Engineer: The target is a lipocalin-like domain-containing protein from Prevotella.

Target sequence: MKKVFFILTIALMCVMQVKAQNAKVDDKELVGTWIMESMQWKGEKKIVCGKEMGYTQFKYYGADGEYACAIITMDKNGKCAVSPHEYGTYTFKDGWYSEMGREKIKDAMIMIDKNTFKGVWEKKRFDIWKKVKMPEKLRKYLIDCCKTQNPPADVQQMMKQNIFK

Starting minibinder sequence: DRMLRRDVRYVRSLLGMGGPPADHQIQAAALFIEYLAKFDEDFARRLVERLSEEERAYLRKVAEKDFPLVAKLL

Computed backbone of the complex, before any changes:
């Protein structure tokens, strides 16, 4: 009797720990500012974004459904450039993702943890994204680049310090 | 052809941003196409065919030296 209760208590605690480890990340954790850590085509080597490559991407997901995406590059002298890609809307609910009013796609965006998501593009390309804290001035600059399809003011030092550390 | 149009836009974002692209933006565009061609050469060819002559001219600046599959498609 005593051994049975002890075993059941341990088993219950183990189940609770496994449940907590495998808890689904809330879809709302996508809200935020994201920098691409890596990309990989199926069957090819992983490409690590960052200072050595001088390449990454920026994504913004607003709580109101705002969406912005740009490519960010850095030359050998440390000068950054923004290549705006898209600006519009997104939806993300129960694993269904849509951007720019396009068709919703299941499992194209997978939350790994609250600070990491994986993008899956037609089973051909896999991207890892990390949530970042970014000065509001820089975030607004990048979002505005996406809105206008044109980079406005130069914020080189802020980009180096927050994107290409 | 939804994927094709998206990837054309990725390349154009690097090559058509409000004026002449920087050399490292051209390098990034060429690298993207090179990896795509390793995976699916026909798809990469269709992408390059949708680019303007100006966009292809930028890619030629770097392709012969560093990007053999891109060079083949240009």
């Amino acid at each position: 009797m005593k051994k049975v209760f002890f075993i059941l208590t341990i088993a219950l605690m183990c189940v609770m720990q496994v449940k907590a480890q495998n808890a689904k990340v809330d879809d709302k954790e996508l809200v935020g500012t994201w920098i691409m850590e890596s990309m990989q085509w199926k069957g090819e080597k992983k490409i690590v974004c960052g200072k050595e490559m001088g390449y990454t991407q920026f994504k913004y997901y607003g709580a109101d459904g705002e969406y912005a995406c740009a490519i960010i590059t850095m030359d050998k002298n440390g000068k950054c450039a923004v290549s705006p890609h898209e600006y519009g809307t997104y939806t993300f609910k129960d694993g269904w993702y849509s951007e720019m009013g396009r068709e919703k796609i299941k499992d194209a965006m997978i939350m790994i943890d609250k600070n990491t998501f994986k993008g899956v593009w037609e089973k051909k390309r896999f991207d890892i994204w990390k949530k970042v804290k970014m000065p509001e001035k820089l975030r607004k600059y990048l979002i505005d680049c996406c809105k206008t399809q044109n980079p406005p003011a130069d914020v080189q030092q802020m980009m180096k310090q927050n994107i290409f550390k | 052809d939804r994927m094709l149009r998206r990837d054309v836009r990725y390349v154009r974002s690097l090559l058509g941003m409000g004026g002449p692209p920087a050399d490292h933006q051209i390098q990034a565009a060429a690298l993207f196409i090179e990896y795509l061609a390793k995976f699916d050469e026909d798809f990469a060819r269709r992408l390059v065919e949708r680019l303007s002559e100006e966009e292809r001219a930028y890619l030629r600046k770097v392709a012969e030296k560093d990007f053999p599959l891109v060079a083949k498609l240009l």

Analyst: All structures and binding effects here come from computational prediction rather than measurement.

Engineer: Does the binder stick better with proline in place of Tyr10, glutamate in place of Lys38 and glycine in place of Asp40?

Analyst: No, predicted binding is worse than for the starting design, our running best. There, Tyr10 rests against the target's Ile71 and His85, Lys38 meets target Glu44, and Asp40 has no steady partner. The candidate has no reliable pose. Proline may disrupt the first helix and glutamate may repel Glu44, but their effects cannot be separated.

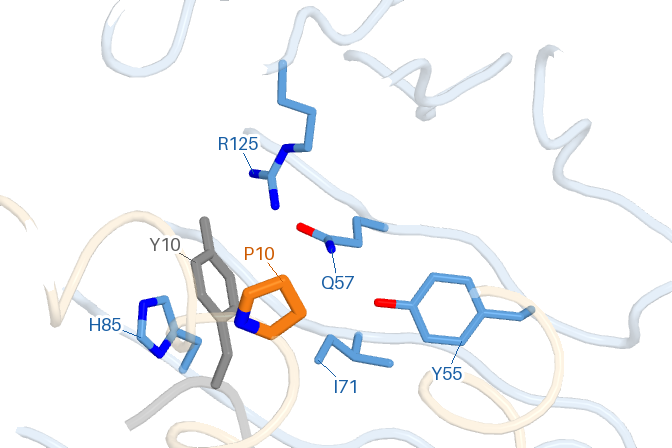
Proline (orange) in place of Tyr10 (gray), with target residues including Ile71 and His85 in blue. These views use one predicted model apiece and draw its polar contacts as dashes; a bond that most other predictions lack is treated as absent in the text.

Engineer: Do phenylalanine in place of Tyr10, glutamate in place of Gln25 and glutamate in place of Phe39 weaken the interaction?

Analyst: Yes, it is predicted to weaken, leaving the binder's placement uncertain. On the second helix, Gln25 originally hydrogen-bonds to target Ser83, while Phe39 lies against target Trp41 and Lys124. Negative charges may suit these sites poorly.

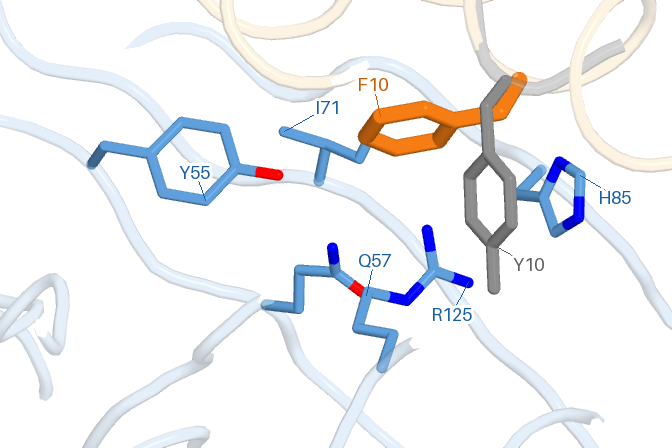
Phenylalanine in place of Tyr10, overlaid on the earlier pose near target Tyr55, Ile71 and His85.

Engineer: Does binding survive alanine in place of His24, alanine in place of Phe32 and tyrosine in place of Phe39 intact?

Analyst: No, modelled binding weakens, and no convincing complex forms. His24 hydrogen-bonds to target Thr73 and touches Met74 and Asp75, while both phenylalanines contact target Trp41. The alanines plausibly leave too little side chain to keep that packing.

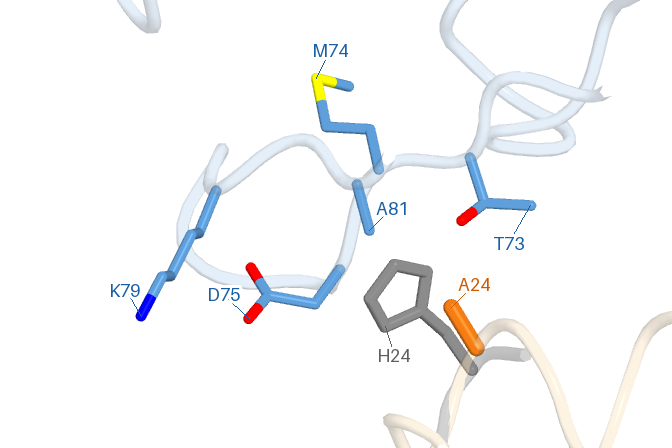
Alanine in place of His24, overlaid near target Thr73, Met74 and Asp75.

Engineer: Would valine in place of Tyr35 compromise the binder's hold?

Analyst: Yes, a weaker hold is expected. Tyr35 reaches from the second helix to target Trp41 and Ile47. Valine's contacts are unresolved, but it is shorter and less comfortable in a helix, either of which could matter.

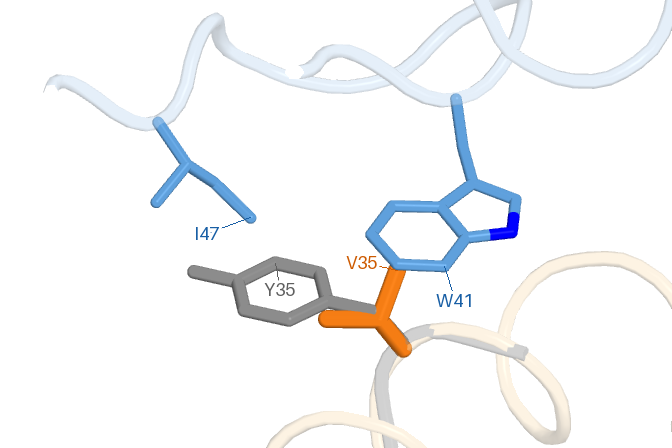
Valine in place of Tyr35, overlaid near target Trp41 and Ile47.

Engineer: Does arginine in place of Lys38 sacrifice binding strength?

Analyst: Yes, predicted strength falls, with no dependable pose. Lys38 sits against target Glu44 and arginine keeps the positive charge, so the contacts do not explain this result.

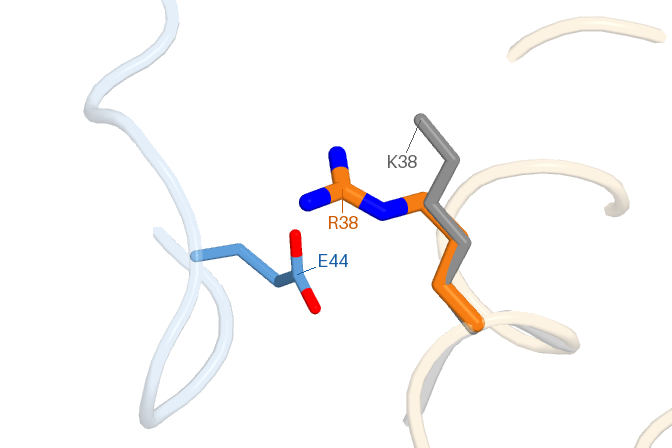
Arginine in place of Lys38, overlaid near target Glu44.

Engineer: How do alanine in place of His24, lysine in place of Phe32 and arginine in place of Phe39 alter the interaction?

Analyst: The computed interaction is diminished, and the new contacts are unclear. The candidate gives up histidine's hydrogen bond to target Thr73 and both phenyl rings beside target Trp41. Lysine may be awkward in that aromatic patch, though no mutation is isolated.

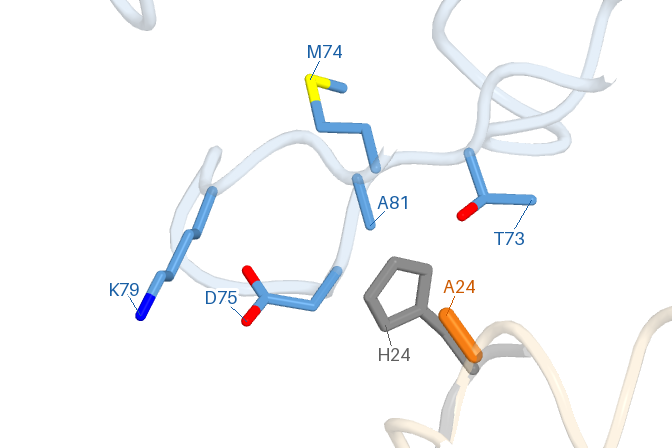
Alanine in place of His24, overlaid near target Thr73, Asp75 and Ala81.

Engineer: Does the binder stick better with methionine in place of Gln25, phenylalanine in place of Tyr35 and glutamine in place of Phe39?

Analyst: No, binding is predicted to worsen, without a trustworthy arrangement. Methionine is a poor substitute in the hydrogen bond to target Ser83, and the other mutations remove a hydroxyl and a ring near target Trp41. Any of these could contribute.

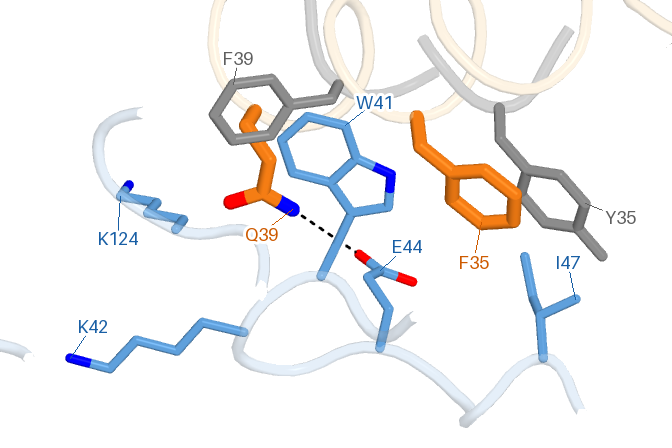
Phenylalanine in place of Tyr35 and glutamine in place of Phe39, near target Trp41, Ile47 and Lys124.

Engineer: Do arginine in place of Met3, valine in place of His24 and alanine in place of Phe32 weaken the interaction?

Analyst: Yes, the modelled interaction weakens, and the pose is uncertain. Met3 originally touches target Glu122, so arginine might pair there, but it could also repel nearby target Arg125. The smaller residues may lose packing against target Thr73 and Trp41.

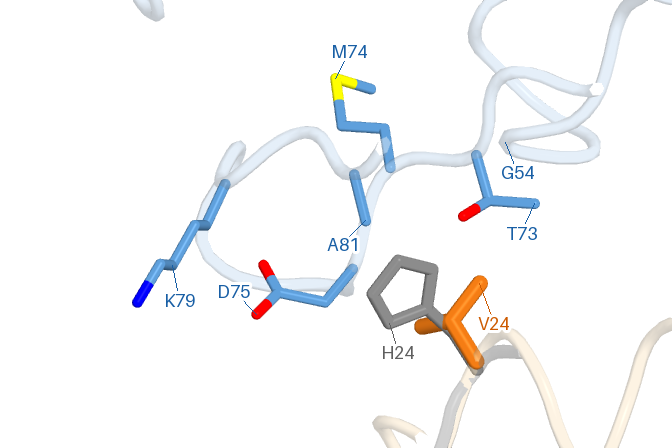
Valine in place of His24, overlaid near target Thr73, Met74 and Asp75.

Engineer: Does binding survive arginine in place of Leu31 intact?

Analyst: Yes, and predicted binding improves greatly. Leu31, on the second helix, only grazes target Met53, whereas arginine hydrogen-bonds to that loop residue's backbone. Its reach and hydrogen-bond donors probably suit an exposed carbonyl. Elsewhere, binder Tyr10 gains contact with target Cys69, and binder Ser13 settles against target His85 while losing a backbone hydrogen bond to Ser83. This becomes the running best, carrying Arg31 forward.

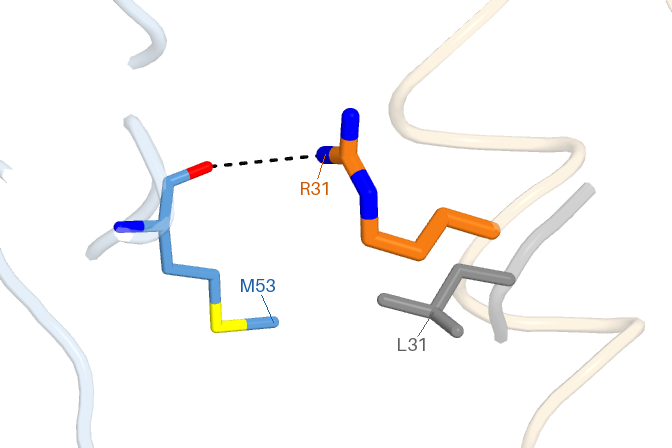
Arginine in place of Leu31, beside target Met53.

Engineer: Would glutamate in place of Arg9, valine in place of His24 and aspartate in place of Phe39 compromise that hold?

Analyst: Yes, the expected hold is far weaker, with no credible pose. Arg9 forms a salt bridge with target Glu86, and Phe39 now touches target Trp41 and Glu44, so both new acids could face like charges. Valine also cannot keep histidine's hydrogen bond to target Thr73.

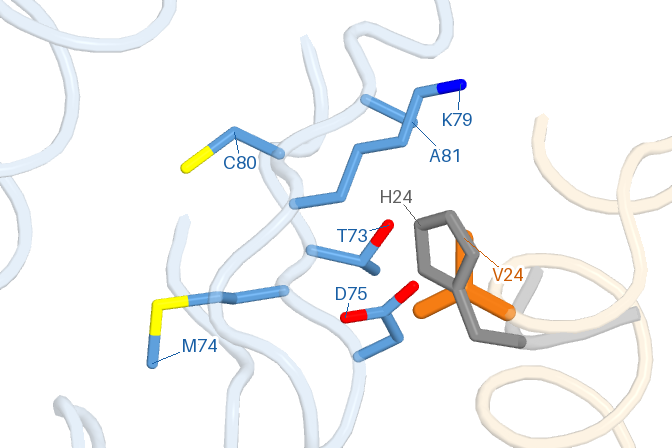
Valine in place of His24, overlaid near target Thr73, Asp75 and Ala81.

Engineer: Does serine in place of Asp7 sacrifice binding strength?

Analyst: Yes, computed strength drops sharply, and the binder cannot be placed reliably. Asp7, on the first helix, forms a salt bridge with target Arg125. Serine is shorter and neutral, suggesting that this charge pair is an important anchor.

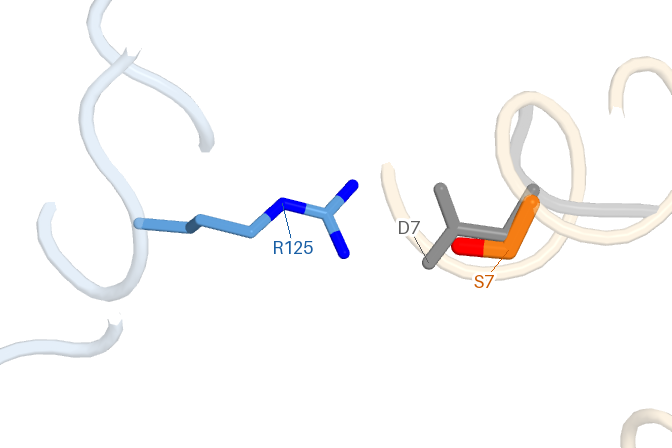
Serine in place of Asp7, overlaid near target Arg125.

Engineer: How does serine in place of Tyr35 alter the interaction?

Analyst: The predicted interaction is greatly diminished. In the running best, Tyr35 leans on target Ile47 and Met53. Serine's contacts are uncertain, but, like valine, it probably cannot span the space the ring fills.

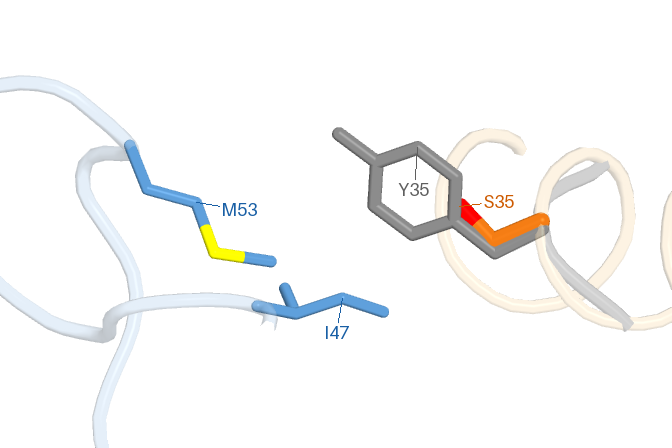
Serine in place of Tyr35, overlaid near target Ile47 and Met53.

Engineer: Does the binder stick better with phenylalanine in place of Tyr10, alanine in place of His24 and arginine in place of Phe39?

Analyst: Yes, predicted binding is far better. Phe10 keeps the target's Gln57 and Ile71, trading Cys69 and His85 for Tyr55. Ala24 touches only target Asp75, giving up the Thr73 hydrogen bond. Arg39 retains packing against target Trp41 and Glu44 and adds a salt bridge to the latter. Binder Tyr35 leaves target Ile47, gaining Met39 and a hydrogen bond to Trp41's backbone, while binder Leu36 loses contact with Trp41.

All three mutations enter the running best, and none can take sole credit. Each also appears in a weaker candidate, so context, perhaps including Arg31 and the retained Phe32, seems to matter.

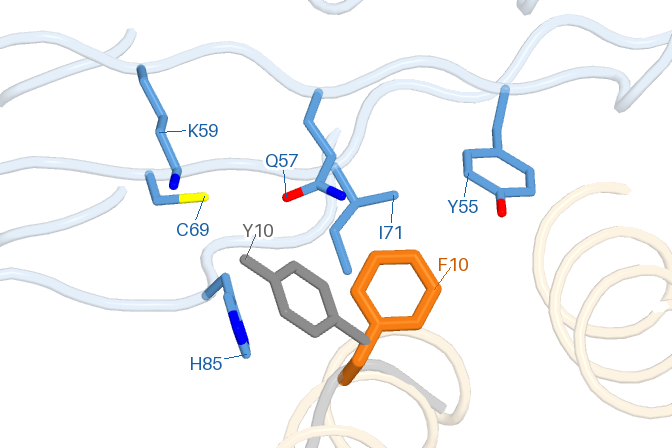
Phenylalanine in place of Tyr10, near target Tyr55, Gln57 and Ile71.

Engineer: Do tryptophan in place of Met3, isoleucine in place of Tyr35 and glutamate in place of Arg39 weaken the interaction?

Analyst: Yes, the modelled interaction weakens greatly, and the binder sits differently. Met3 contacts target Trp121, Glu122 and Arg125, whereas tryptophan keeps only Trp121. Ile35 touches target Trp41 and Glu44 but lacks tyrosine's hydrogen bond and methionine contacts. Glu39 pairs with target Lys124 instead of Glu44, which apparently does not offset the combined losses.

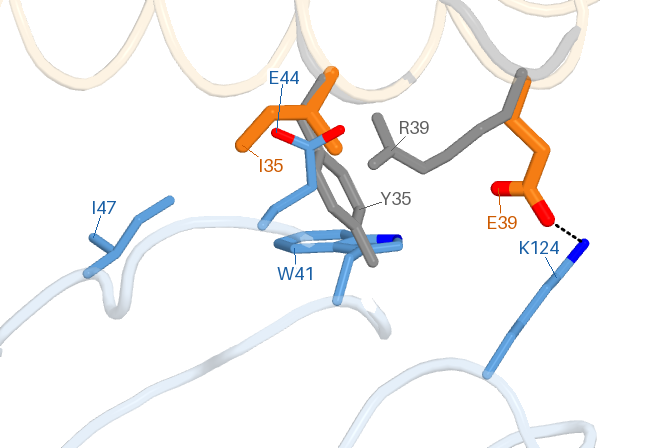
Isoleucine in place of Tyr35 and glutamate in place of Arg39, near target Trp41, Glu44 and Lys124, with the old binder overlaid on the new pose.

Engineer: Does binding survive tyrosine in place of Arg9, valine in place of Arg39 and tyrosine in place of Asp40 intact?

Analyst: No, predicted binding is much weaker, and the pose shifts. The original residues form salt bridges with target Glu86, Glu44 and Lys124, respectively. Tyr9 instead meets target Ile71, Ser83 and His85 and hydrogen-bonds to Pro84's backbone. Val39 merely brushes Lys124, while Tyr40, in a binder loop, hydrogen-bonds to it. The lost charge pairs probably outweigh these gains.

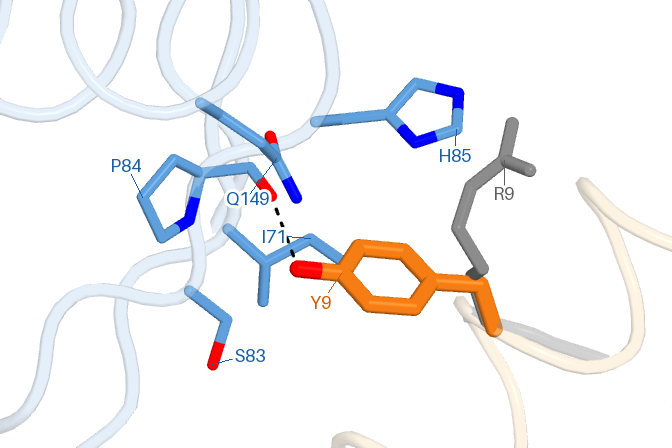
Tyrosine in place of Arg9, near target Ile71, Pro84 and His85, with the old binder overlaid on the new pose.

Engineer: Would proline in place of Arg39 compromise the hold?

Analyst: Yes, the hold is expected to loosen. Proline still touches target Trp41, but the bridge to Glu44 disappears, as does binder Asp40's bridge to target Lys124. Binder Tyr35 trades target Met53 for Ile47, and binder Leu36 regains Trp41. Lost charge pairing or a distorted helix end could be responsible.

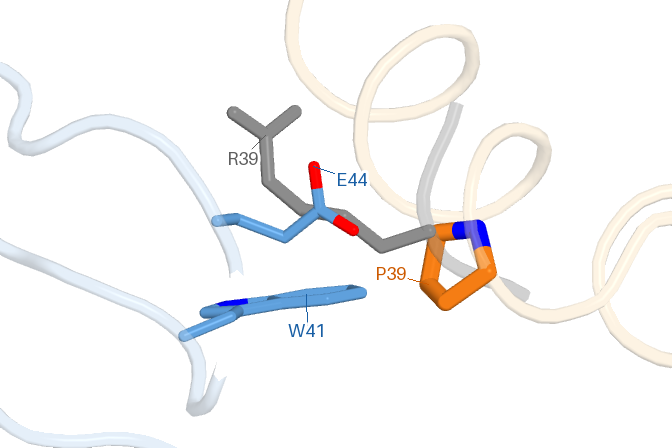
Proline in place of Arg39, near target Trp41 and Glu44.

Engineer: Which candidate is best overall?

Analyst: The one with phenylalanine in place of Tyr10, alanine in place of His24, arginine in place of Leu31 and arginine in place of Phe39. Its predicted binding far exceeds the starting design's, and its interface is confidently modelled.

Final sequence: DRMLRRDVRFVRSLLGMGGPPADAQIQAAARFIEYLAKRDEDFARRLVERLSEEERAYLRKVAEKDFPLVAKLL

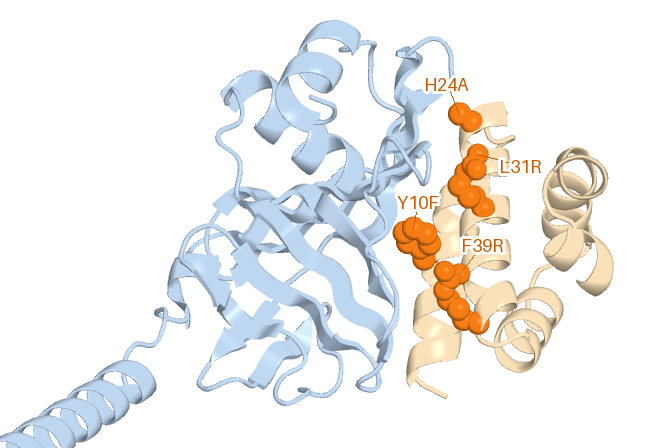
The final complex, with the target pale blue, the binder pale orange and side chains differing from the start as orange spheres.

Engineer: What does this target want from a binder?

Analyst: The predictions favor aromatic packing flanked by complementary charges. Single mutations support an acid at binder position 7 for target Arg125, a long hydrogen-bond donor at 31 for target Met53's backbone, tyrosine at 35 beside target Trp41, and arginine over proline at 39 for target Glu44.

With less direct evidence, they favor a positive charge at 9 for target Glu86, an acid at 40 for target Lys124, rings at 10 and 32 against target Tyr55, and a neutral polar residue at 25 for target Ser83. Position 24 can be small in this setting. They disfavor shrinking Tyr35, removing salt bridges, placing acids at 39 and putting proline in the contacting helices.